The starting design is an antibody Fv that sits against helices and neighboring loops of a bacterial PIN domain-containing protein. All structures and binding effects described here are computed predictions, and none has been measured.

Target sequence: MKSYVIDTHALLWFLTKSESLSEKSRKILLQTQSNDIQILISTIVLSEIIYILNKKKIQIDINDFLNLISKSTTYRIVPFDLPVFKEMLNLPNHLEMHDRIIAATSIYYKSPLISKDRELHHLRDLKVVW

Starting design: VH: QVQLVQSGAEVKKPGSSVKVSCKASGGTLSFLAIHWVRQAPGQGLEWMGGIVLSDGTTDYNQRFKGRVTITADESTSTAYMELSSLRSEDTAVYYCARMGLISWKPGYVKYWGQGTLVTVSS VL: DIVMTQTPLSLSVTPGQPASISCRSSQSLVGSIFGESVHWYLQKPGQSPQLLIYFASVRASGVPDRFSGSGSGTDFTLKISRVEAEDVGVYYCMQSLERPATFGQGTKLEIK

Numbering runs sequentially along each chain; binder residues carry VH or VL, and the others belong to the target. CDR-H1 and CDR-H3 lie along the target loop from K57 to D61, while VH Y108 and VH K110 reach D64 on the following helix. VL Y54, VL F55 and VL V58 gather around L68 on that helix. CDR-L1 rests on a hydrophobic patch that includes F14, L15, F65 and Y75, and CDR-L3 reaches K17.

The first step pairs VL Y54->L with VL V58->D and is predicted to be harmless, with no clear gain. Both positions, in the framework and CDR-L2 respectively, still lie against target L68, but leucine cannot make the tyrosine's hydrogen bond to N67. VH L101 picks up a contact with D64, which may offset that loss. The starting design remains the parent sequence, the best so far, on which the next step is made.

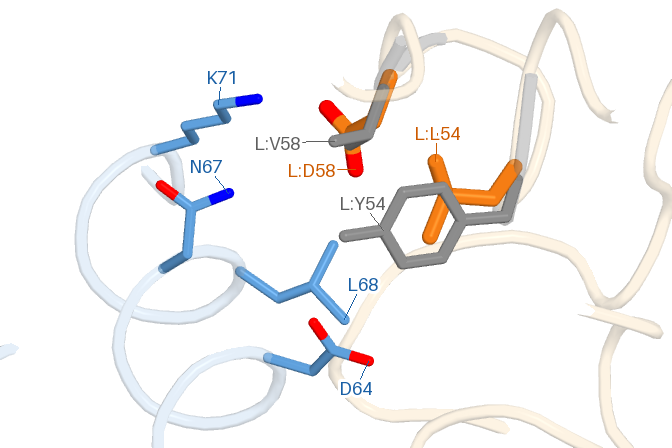
VL Y54->L and VL V58->D beside target D64, N67, L68 and K71, with old side chains gray, new ones orange and target residues blue. Throughout, dashed lines are the polar contacts of just the one model drawn; a bond that most other predictions lack is treated as absent in the text.

Combining VH I102->V with VL G35->L is predicted to be harmful. The CDR-H3 isoleucine only grazes target L15, T16, I58 and Q59, and the CDR-L1 glycine brushes Q33. Valine shortens the first side chain, while leucine adds bulk and restricts the backbone at the second position. The variant cannot be placed reliably on the target, so the cause is unresolved, and neither swap is kept.

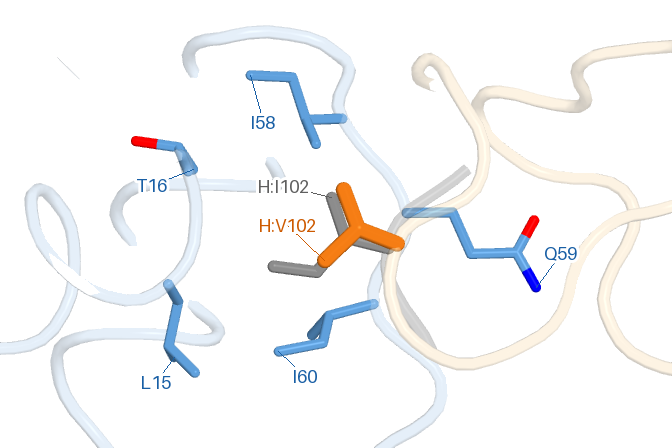
VH I102->V near target L15, T16, I58, Q59 and I60.

For VH L101->W with VL F55->L, the predicted effect is also harmful. In the parent sequence, VH L101 in CDR-H3 makes a main-chain hydrogen bond with target D61 and rests on F65 and L68, while VL F55 in CDR-L2 also meets L68. Tryptophan may crowd this patch, or the lost phenyl ring may matter, but no dependable structure emerges to tell these apart. Both swaps are dropped.

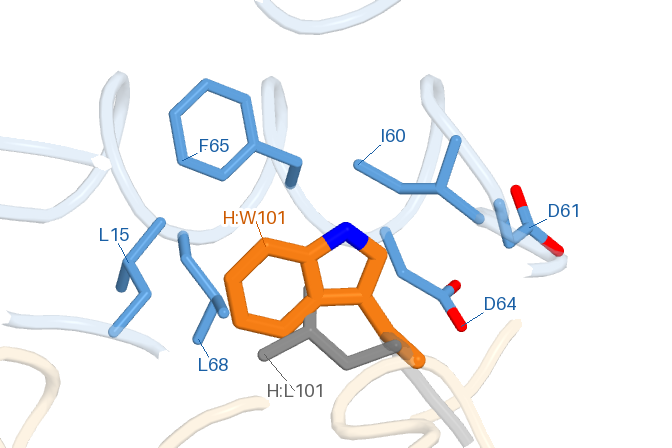
VH L101->W among target L15, I60, D61, D64, F65 and L68.

VH F31->M, in CDR-H1, is predicted to be neutral. Phenylalanine spans target N54, K57, I58 and Q59; methionine retains K57 and I58, and VH I102 gains a contact with I60. A flexible hydrophobic side chain appears to serve about as well as the ring. The parent sequence is unchanged.

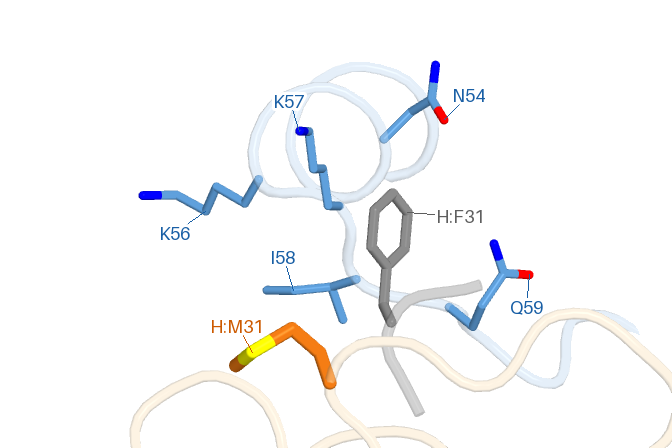
VH F31->M beside target N54, K56, K57, I58 and Q59.

The next step, VH W104->N in CDR-H3, is predicted to be very helpful. Tryptophan has no consistent contact with the target, whereas the smaller, polar asparagine settles against I58. Elsewhere VH I102 meets I60, although VH R98 loses its hydrogen bond to Q59 and VL F34 leaves L15. Removing a bulky ring may let the loop seat better. This variant becomes the parent sequence.

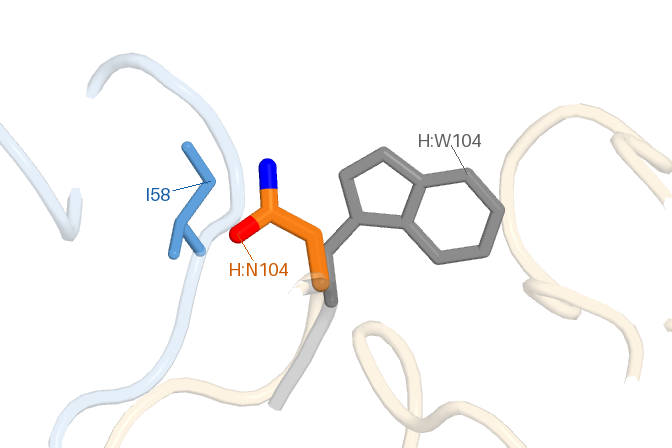
VH W104->N next to target I58.

On that background, VH L101->Y is predicted to be severely harmful. The leucine now lies against target L15 and F65, with its backbone still bonded to D61. The variant yields no trustworthy placement, but a plausible reading is that a longer, hydroxyl-bearing ring fits poorly in a hydrophobic space suited to leucine. The leucine stays.

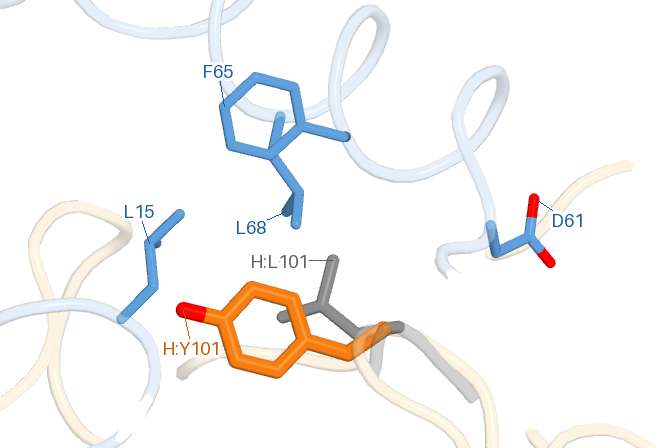
VH L101->Y with target L15, D61, F65 and L68.

Together, VH T28->R and VH Y108->R are predicted to do substantial harm. The CDR-H1 threonine only skims target Q59, while the CDR-H3 tyrosine leans on D64 and hydrogen-bonds to it. Arginine might seem a good partner for aspartate, but it lacks tyrosine's rigid shape and here adds positive charge near VH K110. The variant's binding geometry is uncertain, and neither swap can be blamed alone. The pair is discarded.

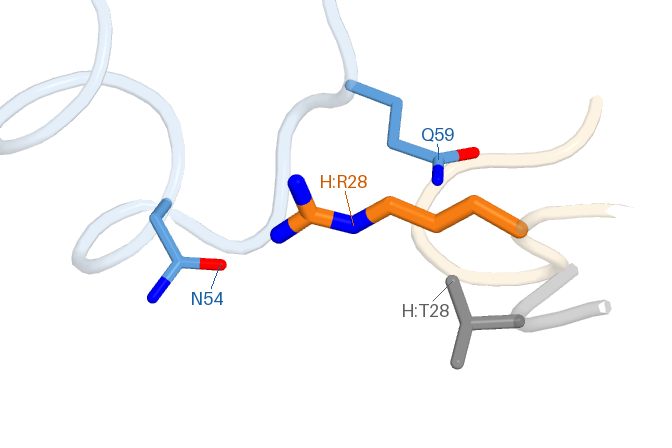
VH T28->R near target N54 and Q59, with the variant overlaid on the earlier design's pose.

VL S32->W, in CDR-L1, is predicted to make little difference. Serine contributes a hydrogen bond from its backbone to target Q33. Tryptophan keeps this, bonds to the backbone of F14 and spreads over F14, L15, K17 and R26. The contacts do not explain why this wider footprint brings no gain, and the swap is not carried forward.

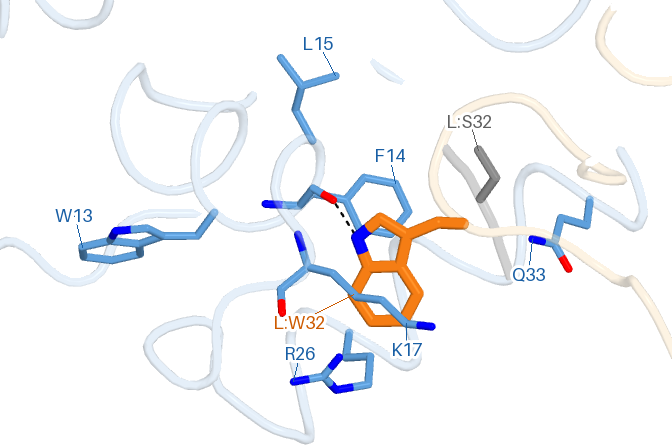
VL S32->W among target W13, F14, L15, K17, R26 and Q33.

At the same position, VL S32->Y is predicted to be helpful. Tyrosine also preserves the backbone bond to target Q33, but it hydrogen-bonds to the backbone of L15 and lies against L15 and K17. Since tryptophan touches more of the target without benefit, the particular fit of the ring and hydroxyl probably matters more than size. The swap joins VH N104 in the parent sequence.

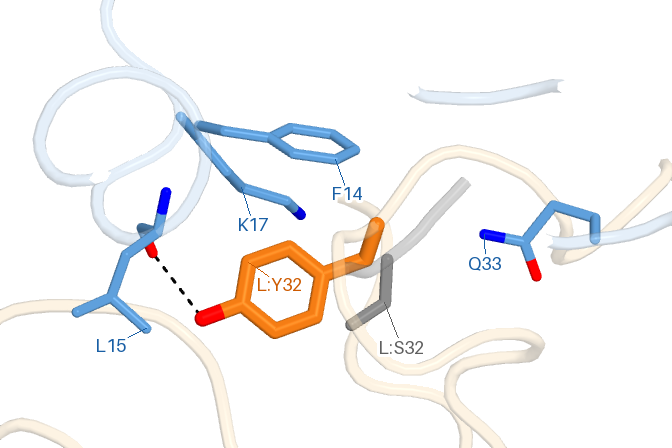
VL S32->Y beside target F14, L15, K17 and Q33.

The step combining VL Y54->M with VL V58->D is predicted to be harmful. Tyrosine covers target D64 and L68 and hydrogen-bonds to N67, whereas methionine scarcely reaches L68. Aspartate keeps the valine's contact with L68 but not with K71, and VH T28 loses contact with Q59. The similar pair in the first step is tolerated, so the difference may lie in methionine versus leucine or in the changed parent sequence. Neither swap is retained.

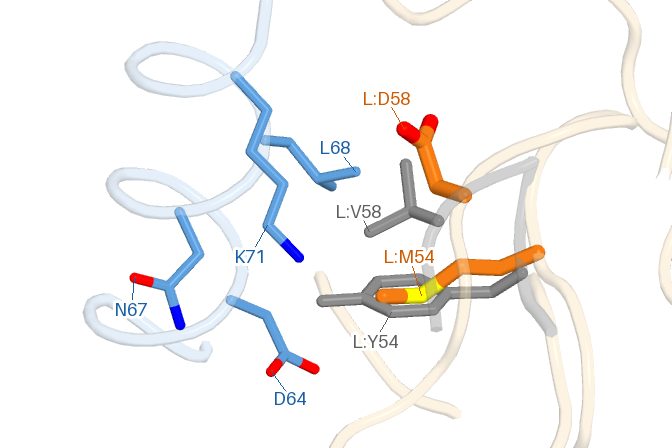
VL Y54->M and VL V58->D facing target D64, N67, L68 and K71.

VL I33->M with VL L97->D is predicted to be harmless but no better. In CDR-L1, methionine keeps the isoleucine's contacts with target F14, L15 and Y75 and extends to L11 and F65. In CDR-L3, aspartate adds a salt bridge to K17 alongside the existing backbone bond. However, VL Y32 loses both its hydrogen bond and its packing with L15, so gains and losses may cancel. The parent sequence stands.

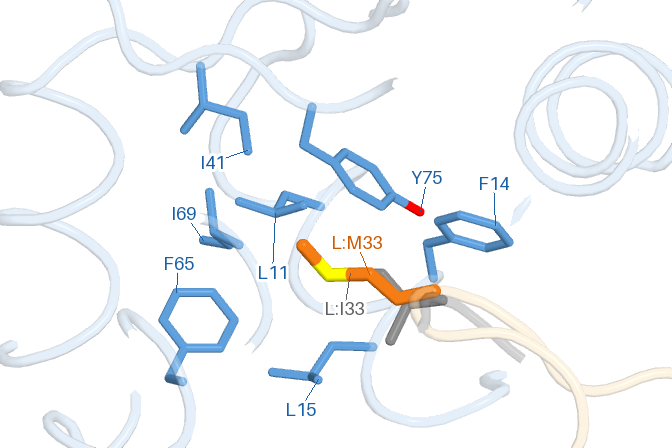
VL I33->M amid target L11, F14, L15, I41, F65, I69 and Y75.

Taken alone, VH Y108->K is predicted to be highly harmful. It removes the tyrosine that hydrogen-bonds to target D64, and the variant has no well-defined position on the target. With the earlier arginine result, this suggests that a flexible, positive side chain cannot stand in for the phenol ring, even beside an acidic residue. Tyrosine is kept.

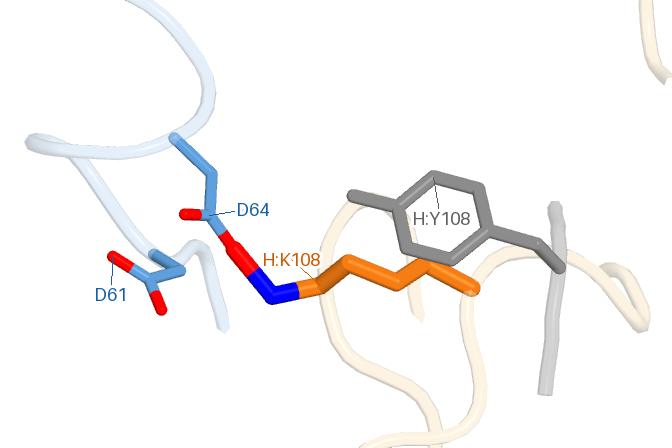
VH Y108->K near target D61 and D64.

The predicted effect of VH N104->F is neutral. Asparagine's contact with target I58 disappears, and phenylalanine finds no stable replacement. That contact therefore seems dispensable, and the earlier gain more likely comes from removing tryptophan specifically, since a smaller aromatic ring is accepted. Asparagine remains in the parent sequence.

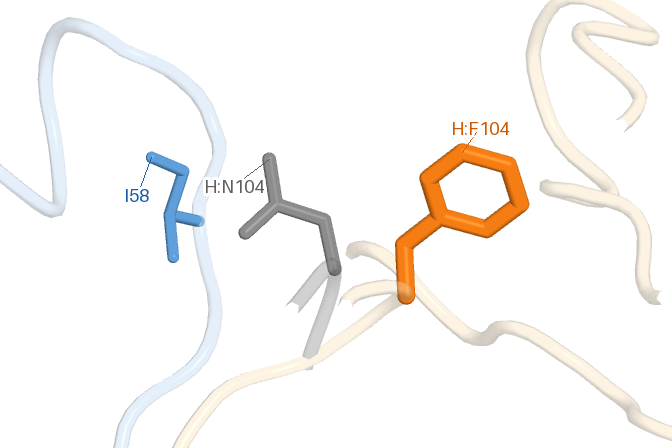
VH N104->F next to target I58.

Pairing VL A60->Y with VL A101->P is predicted to be helpful. Neither alanine engages the target consistently. The new CDR-L2 tyrosine rests on D64 and hydrogen-bonds to it, while VH L101 gains packing against D64 and VH K110 against D61. The CDR-L3 proline makes no lasting contact, though it could stiffen its loop. The tyrosine offers the more visible explanation, but the swaps are not tested separately. Both are carried forward.

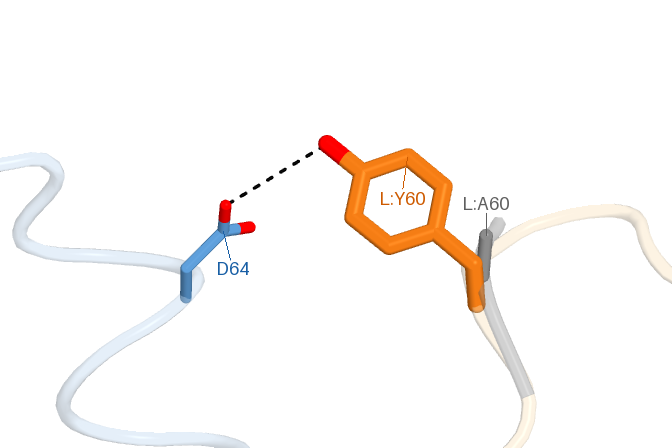
VL A60->Y beside target D64.

The best design overall carries VH W104->N, VL S32->Y, VL A60->Y and VL A101->P. It is predicted to bind far better than the starting design, and its interface is modelled with confidence.

Final design: VH: QVQLVQSGAEVKKPGSSVKVSCKASGGTLSFLAIHWVRQAPGQGLEWMGGIVLSDGTTDYNQRFKGRVTITADESTSTAYMELSSLRSEDTAVYYCARMGLISNKPGYVKYWGQGTLVTVSS VL: DIVMTQTPLSLSVTPGQPASISCRSSQSLVGYIFGESVHWYLQKPGQSPQLLIYFASVRYSGVPDRFSGSGSGTDFTLKISRVEAEDVGVYYCMQSLERPPTFGQGTKLEIK

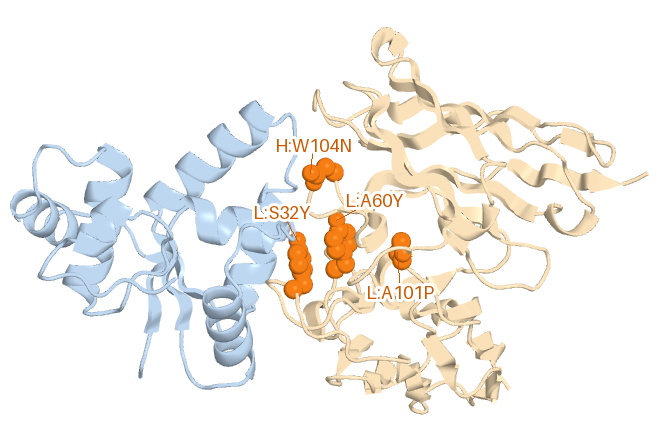
The whole final complex, with the target pale blue, the binder pale orange and side chains that differ from the start as orange spheres.

The predictions favor a binder whose CDR-H3 pairs with the target backbone, through VH S103 at Q59 and VH L101 at D61, while hydrophobic side chains cover the adjacent surface. VH L101, VH I102, VL I33 and VL F34 serve the patch around F14, L15, F65 and Y75, and VL Y54, VL F55 and VL V58 surround L68. The acidic D61 and D64 are met by salt bridges from VH K110, with D64 also taking hydrogen bonds from VH Y108 and VL Y60. Tyrosine is preferred at VL 32, phenylalanine or methionine suits VH 31, and asparagine or phenylalanine suits VH 104.

The predictions disfavor tryptophan at VH 104, large aromatic rings at VH 101 and positive side chains in place of VH Y108. Paired steps also argue against VH I102->V with VL G35->L, and VL Y54->M with VL V58->D. On this surface, side chains that fit and preserve their neighbors' interactions appear to do better than those that simply add contacts or opposite charge.